Designing a minibinder against a Streptomyces DUF6302 family protein

The site on this Streptomyces DUF6302 family protein mixed aromatic and aliphatic side chains with charges of both signs, spread over strands, helices and loops. A binder had to cover the nonpolar patches without leaving neighbouring polar groups buried and unpaired.

Target sequence: MTTVRPINPYLLPARMAYDYEYFAERLADPSLLESALAVCVHRAPLLAVPVGGKRLGGYMSLDLLILAEKTRSLLAGRDGFPNVRVRPSPYRDTCHVVEWGGQPPVCDYADAARGQFYGYSEAAILRFFSGQGPPTPSSTAGQLSPTMP

Starting 93-residue minibinder: MSEDYKLTEEEKEIIRELAKKDKEFRKLLKLLPFYLGGPDPFVFKEKLKELEEKYGDKKAGKILIELFKDEKKAMILFKELFKLIEEVFEEEE

This is the structural model for those sequences.
């Protein structure tokens, strides 16, 4: 069974996004939500948070490349969404990424740096690592990040 | 029967049944695939942890947690997950 024609993405108010509260609780600068948008894809409104302050970039993952390209077009040119671009997945019809802003740290050892890049508060970053438990120096000697598998 | 990168009809029905009656589970089910494979580990990992904390003792939760442990398997099944989401979406409103 194939998807013949996807419905175009469209914008909704940010408060309709399923992940609005997640970002409201964790952004270092929650006032960014005043200019955020919900991008509705597959009837699921998902938050697009603009860059600003400590938040240097954002992203959204989509199943179809055409939807990713249409989402890029929808966001491009808006304040807070510089350099909107699509990174195609190595898999067809899954996990294509629309990104905006700067280049995120791509190394798996850099989770705290990614937290800072996406503008999460220090408390949210610390809570993330505390929620992983005390994972750390006893088993991963020689690494800077304790999250290395 | 097959366990190689495919949800069985029984597994789909178990997930569908919980999603019909639990609105927060339905939202998690819809949200997780959109952050799969992306460069921000915080949203995906924290939502997966929420799934485990809230639904880890339920059959539907166990199925999804096992699926999302293997990120490559989850990426391959992404299309099946979106089909399941669309079927459940009509119950949201």
């Amino acid at each position: 069974m194939t998807t013949v024609r996807p419905i175009n993405p469209y914008l909704l108010p940010a408060r309709m996004a399923y992940d609005y509260e997640y970002f409201a609780e964790r952004l270092a600068d929650p006032s960014l939500l005043e200019s955020a948008l919900a991008v509705c894809v597959h009837r699921a409104p998902l938050l697009a948070v603009p860059v600003g302050g400590k938040r240097l970039g954002g992203y959204m993952s989509l199943d179809l490349l055409i939807l990713a390209e249409k989402t890029r077009s929808l966001l491009a040119g808006r304040d807070g969404f510089p350099n909107v671009r699509v990174r195609p997945s190595p898999y067809r019809d899954t996990c294509h990424v629309v990104e905006w802003g700067g280049q995120p740290p791509v190394c798996d050892y850099a989770d705290a740096a990614r937290g800072q890049f996406y503008g999460y508060s220090e408390a949210a970053i610390l809570r993330f690592f505390s929620g992983q438990g005390p994972p750390t120096p006893s088993s991963t000697a020689g690494q800077l990040s304790p999250t290395m598998p | 029967m097959s366990e190689d990168y495919k949800l069985t009809e029984e597994e789909k029905e178990i997930i569908r049944e919980l999603a019909k009656k639990d609105k927060e589970f339905r939202k998690l089910l819809k949200l997780l695939p959109f952050y799969l494979g992306g460069p921000d580990p915080f949203v995906f990992k924290e939502k997966l942890k929420e799934l485990e904390e809230k639904y880890g003792d339920k059959k539907a939760g166990k199925i999804l947690i096992e699926l999302f442990k293997d990120e490559k398997k989850a990426m391959i099944l992404f299309k099946e997950l979106f089909k399941l989401i669309e079927e459940v979406f009509e119950e949201e409103e």

All structures and binding outcomes here were computed from modelled interfaces, not measured. Every substitution was made in the binder, on the current lead, which was initially the starting design.

1. E90K changed a helix 5 glutamate that only grazed target R43. The variant was predicted to bind more tightly and became the current lead. The lysine made no persistent target contact, so the contacts left the gain unexplained.

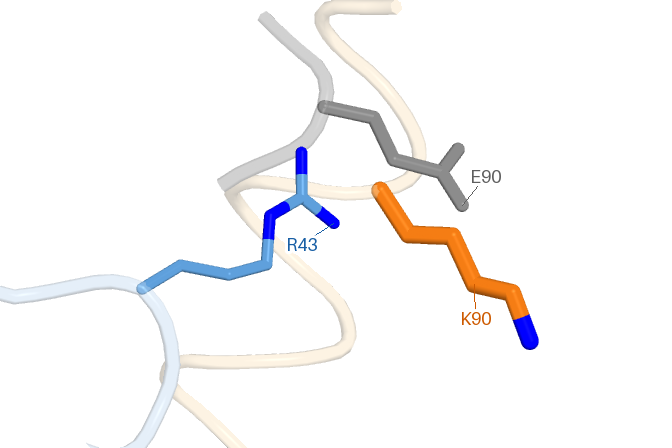
E90K beside target R43, with the old side chain gray, the new one orange and target residues blue. The close-ups each come from a single predicted structure, whose polar contacts are dashed; the discussion ignores those that don't recur across predictions.

2. Y35Q replaced a helix 2 tyrosine that hydrogen-bonded to target D19, lay against target Y59 and bonded to it through the backbone. Predicted binding weakened. Glutamine hydrogen-bonded only to Y59, and binder F34 lost its backbone pairing with target S61. In this setting, the tyrosine may have helped position its neighbour.

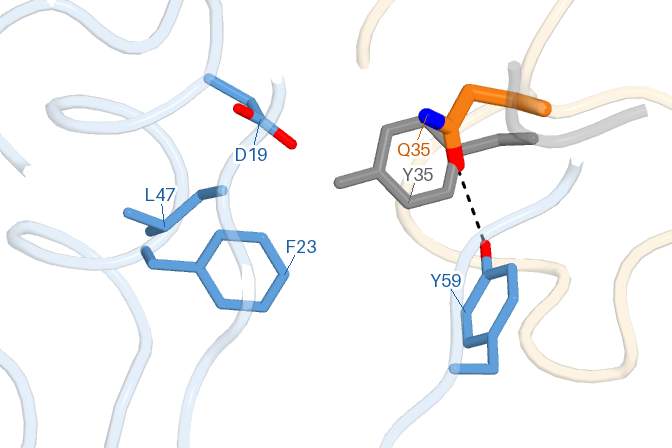
Y35Q with target D19, F23, L47 and Y59.

3. F82K exchanged a helix 5 phenylalanine resting on target H42 and D63. This gave a poorer predicted binder. Lysine touched the same residues but formed no salt bridge with D63, so a flat ring probably covered this surface better than a flexible, charged chain.

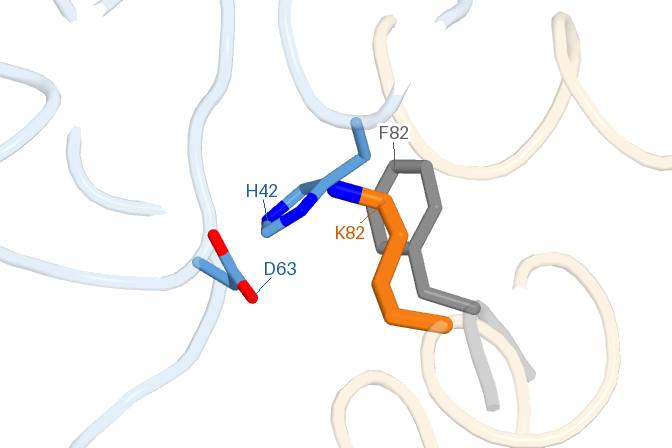
F82K with target H42 and D63.

4. F34D altered the helix 2 residue that nestled among target V41, A44, L46 and L62 and paired its backbone with S61. The variant was predicted to bind far more weakly. Of that cluster, aspartate reached only L46, and binder residues 35 and 36 lost backbone hydrogen bonds to the target. A short carboxylate presumably left the hydrophobic pocket underfilled and was costly to strip of water.

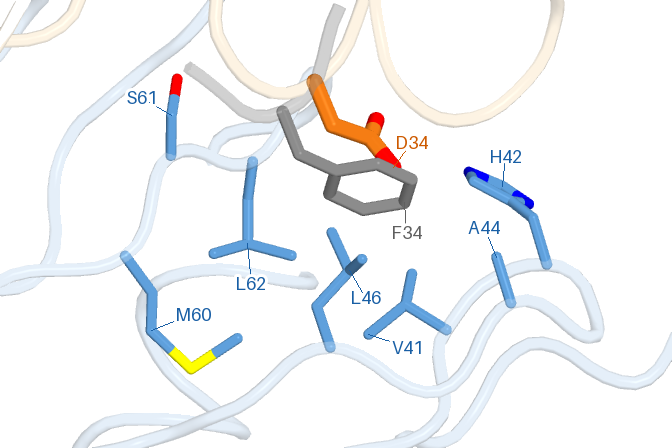
F34D among target V41, A44, L46, S61 and L62.

5. P33K replaced a helix 2 proline that just brushed target S61. Predicted binding was essentially unchanged, and the current lead stayed. Lysine formed a salt bridge with target D63, but backbone bonding at binder F34 and Y35 was disturbed, perhaps cancelling the benefit.

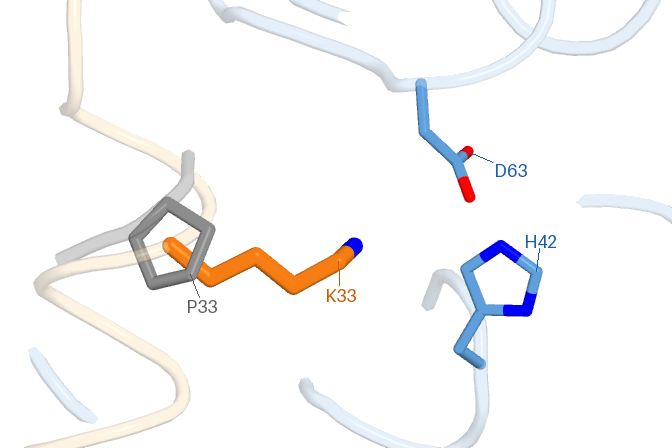
P33K with target H42 and D63.

6. E46R reversed the charge of a helix 3 glutamate that paired with target R26, hydrogen-bonded to Y22 and lay against Y22 and F128. The result was a much poorer predicted binder. Arginine still touched Y22 but put its positive charge close to R26, probably turning attraction into repulsion.

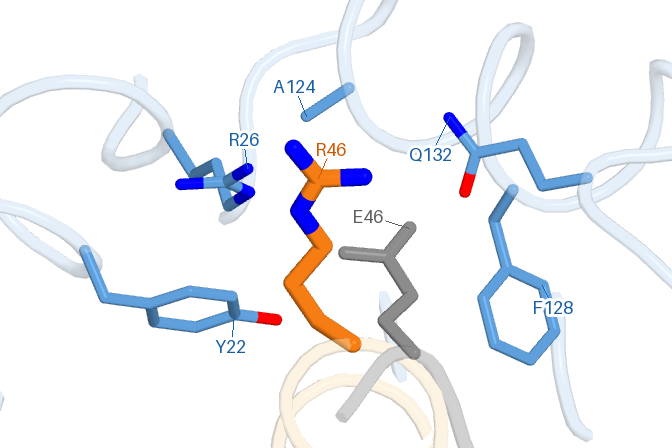
E46R with target Y22, R26 and F128.

7. Y35L, F42Q and E46D came together. Binder Y35 had engaged target D19 and Y59, and E46 had engaged Y22, R26 and F128. F42, in helix 3, had sat among target G115, Y120, I125 and F128, with a backbone hydrogen bond to Y22. The combination was predicted to bind more weakly. Leucine made no lasting contact, glutamine touched only F128, and aspartate kept Y22 and R26 but lost F128. Reduced packing was a plausible cause, though no single substitution could be blamed.

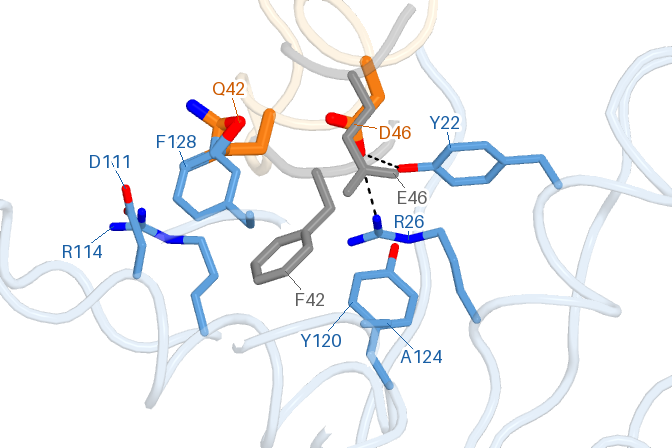
F42Q and E46D with target Y22, R26, Y120 and F128.

8. K30A shortened a helix 2 lysine that touched target Y18 and A44 and hydrogen-bonded to the H42 backbone. Predicted binding stayed about level, and the substitution was not kept. Alanine still met Y18, suggesting that the lysine's other contacts were worth little overall.

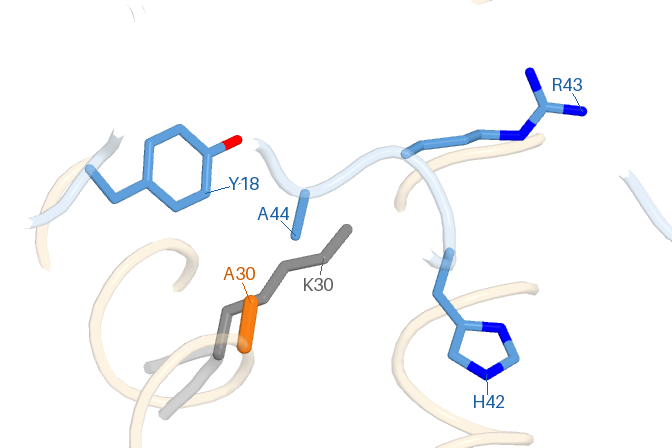
K30A with target Y18, H42, R43 and A44.

9. F42I changed only the phenylalanine seated among target G115, Y120, I125 and F128. It made a poorer predicted binder. Isoleucine kept Y120 and F128 but missed the other two, and binder residues 42 and 43 lost their backbone bonds to target Y22. Hydrophobicity alone seemed insufficient without the ring's reach and shape.

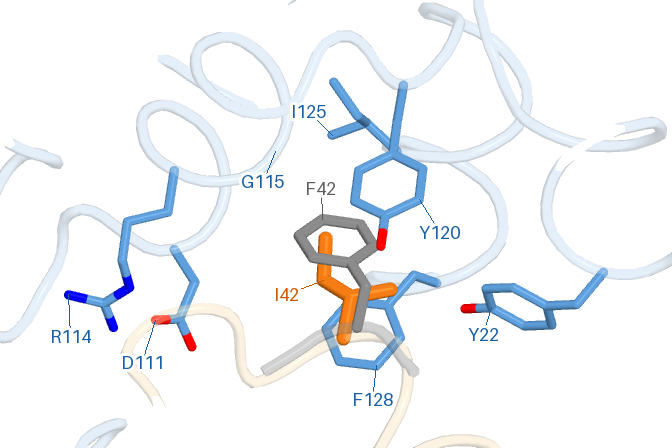
F42I with target Y22, G115, Y120, I125 and F128.

10. Y35D put aspartate in place of the tyrosine contacting target D19 and Y59. This variant was predicted to bind far more weakly. The complex could not be modelled reliably, so its contacts were unknown, but repulsion from D19 was a reasonable suspect.

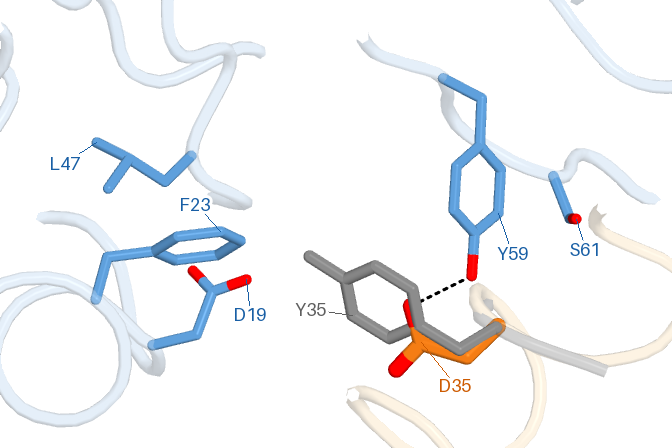
Y35D with target D19, F23, Y59 and S61.

11. Y35I, E46D and I76Q were combined. The tyrosine had contacted target D19 and Y59, the glutamate Y22, R26 and F128, and the helix 5 isoleucine Y91. Predicted binding was weaker. The new I35 only skimmed target S61, D46 kept its salt bridge but again lost F128, and Q76 held no stable contact. Any of these losses could have contributed.

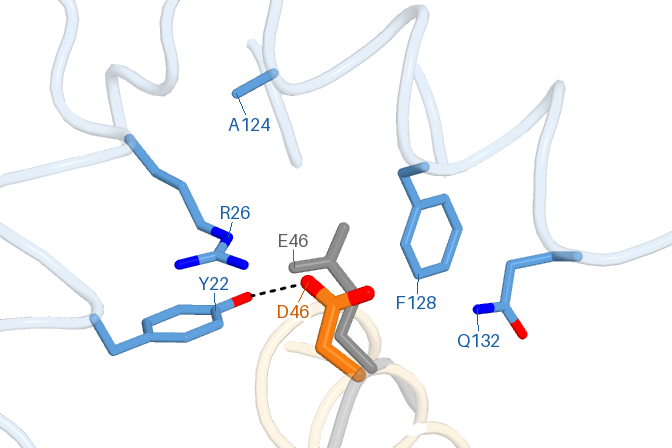
E46D with target Y22, R26 and F128.

12. V43P, M75I and F78Q were introduced together. In helix 3, V43 had touched target Y22 and F23, with a backbone bond to Y22. In helix 5, M75 had contacted target T94 and C95, and F78 had covered S61, L62, T94 and C95. The variant was a better predicted binder and became the current lead, carrying all three. Proline still rested on Y22, isoleucine added Y91, and glutamine hydrogen-bonded to S61 and the backbones of D63 and C95. The amide may have satisfied polar groups that a phenyl ring could not, and proline may have stiffened the start of its helix, but neither effect was isolated.

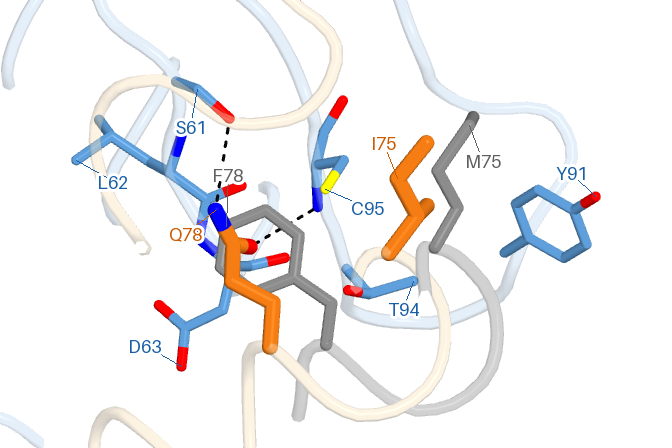
F78Q and M75I with target S61, D63, Y91, T94 and C95.

13. L36K replaced a loop leucine whose backbone hydrogen-bonded to target S61. Predicted binding hardly moved, and the current lead was retained. Lysine made no consistent contact, while binder P39 gained a backbone bond to target R114, possibly in compensation.

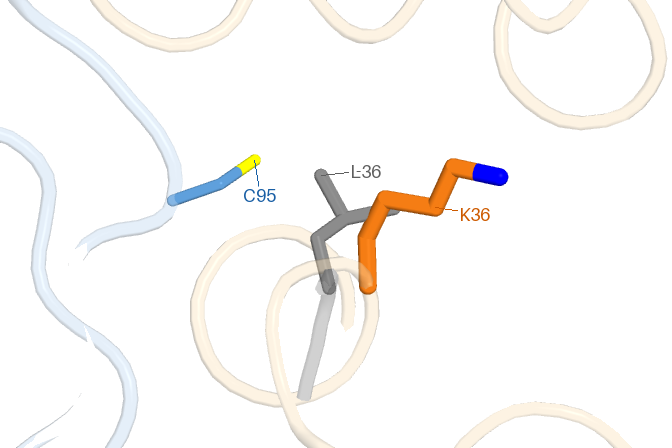
L36K near target C95.

14. K30A was tried again, with the lysine now touching and hydrogen-bonding to target Y18 alone. This time the variant was predicted to bind more tightly and became the current lead. Alanine simply lay against Y18. Its preference for helices might have helped, but the contacts did not explain why the benefit appeared only in this background.

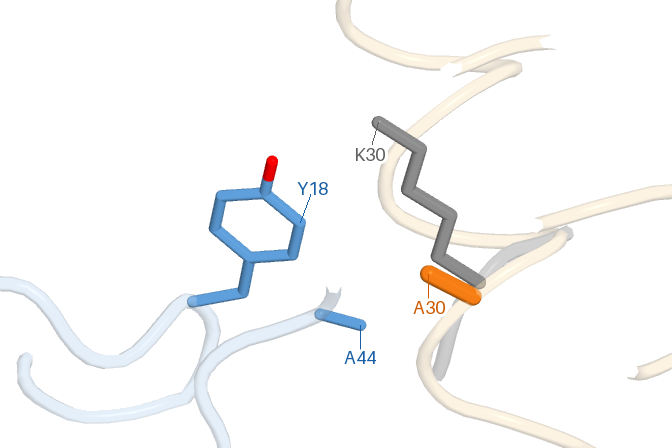
K30A with target Y18 and A44.

15. Q78H exchanged the glutamine bonded to target S61 and the D63 and C95 backbones. The variant was a comparable predicted binder and was not adopted. Histidine lay against D63, T94 and C95 and hydrogen-bonded to T94, suggesting that this spot accepted more than one polar arrangement.

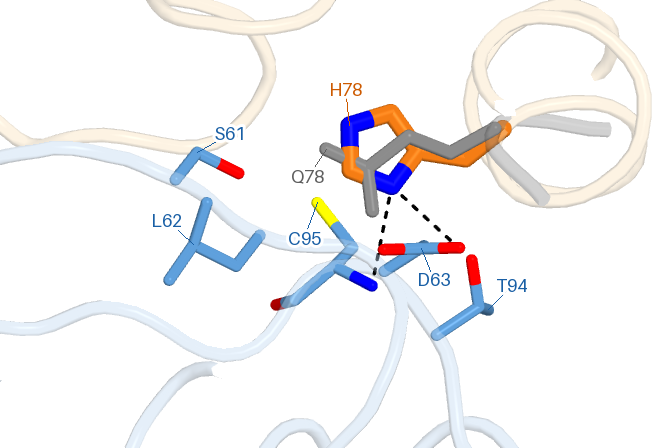
Q78H with target S61, D63, T94 and C95.

16. L31I moved the branch point of a helix 2 side chain touching target Y18, D19 and L46. Predicted binding tightened, making this the current lead. Isoleucine met the same three residues, while binder Y35 regained the packing against target Y59 that it had lost in variant 12. A subtly better fit may have settled the neighbouring ring.

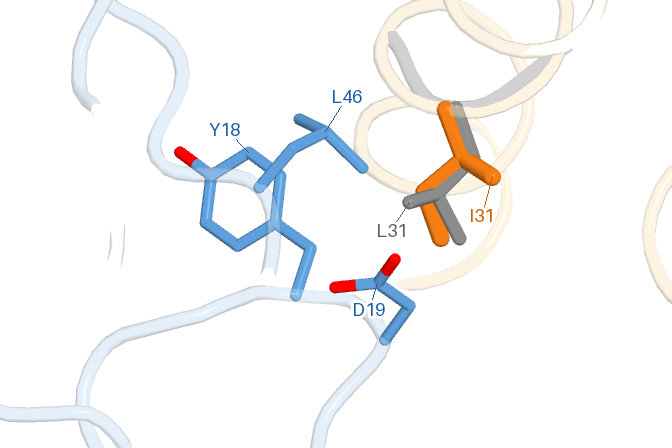
L31I with target Y18, D19 and L46.

17. F89K replaced a helix 5 phenylalanine lying against target Y18 and R43. Predicted binding was much the same, so phenylalanine stayed. Lysine still touched R43 and hydrogen-bonded to Y18, apparently an even trade for the ring.

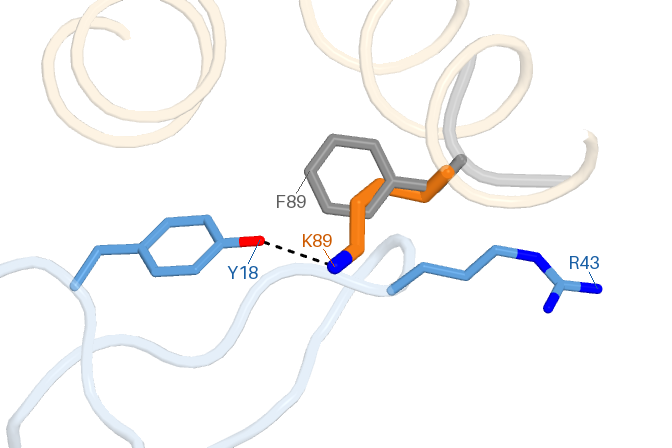
F89K with target Y18 and R43.

18. Y35Q was revisited, with the tyrosine both packing against and hydrogen-bonding to target D19 and Y59. Here predicted binding was about the same, and the current lead stood. Glutamine again bonded only to Y59, but unlike in variant 2, binder F34 lost no contacts. The improved interface may have depended less on the tyrosine.

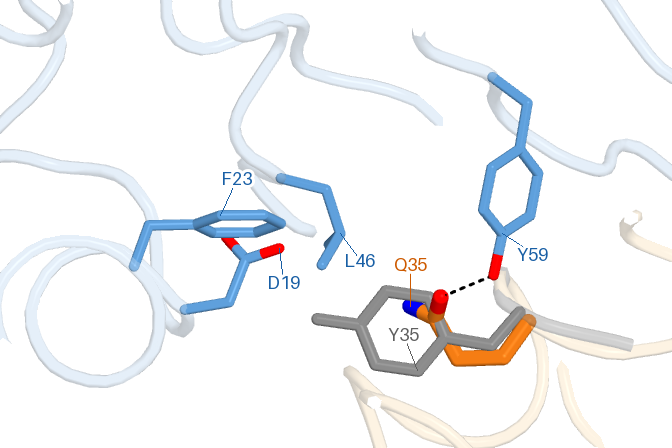
Y35Q with target D19, F23, L46 and Y59.

The best design overall was variant 16, which carried K30A, L31I, V43P, M75I, F78Q and E90K and was predicted to bind far more tightly than the start.

Final sequence: MSEDYKLTEEEKEIIRELAKKDKEFRKLLAILPFYLGGPDPFPFKEKLKELEEKYGDKKAGKILIELFKDEKKAIILQKELFKLIEEVFKEEE

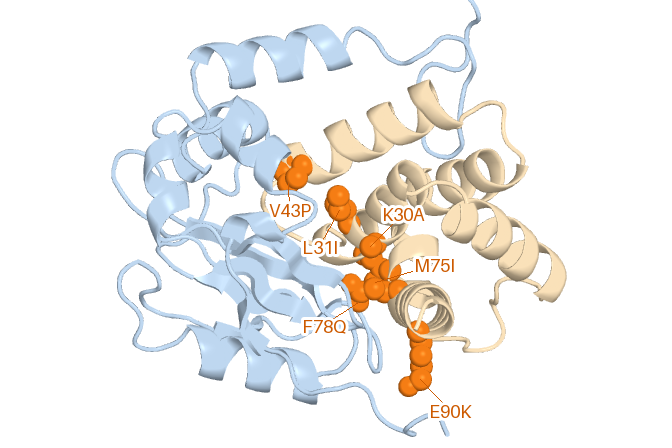
The whole final complex, with the target pale blue, the binder pale orange and side chains differing from the start as orange spheres.

For this target, the predictions favored an interface carried by binder F34 in the hydrophobic pocket around target V41, L46 and L62, binder F42 among target Y120, I125 and F128, and binder E46 facing target R26 and Y22. They also preferred phenylalanine at binder 82, against target H42, and isoleucine at 31, against target L46. Tyrosine was the safest choice at 35, although glutamine was tolerated in the improved design.

Around that core, they favored alanine at 30 in the later background, lysine at 90, and the combination of P43, I75 and Q78, with histidine serving about as well at 78. Lysine at 33, 36 or 89 made little difference. The predictions argued most strongly against aspartate at 34 or 35 and arginine at 46, and also against swapping the rings at 42 and 82 for isoleucine and lysine, respectively.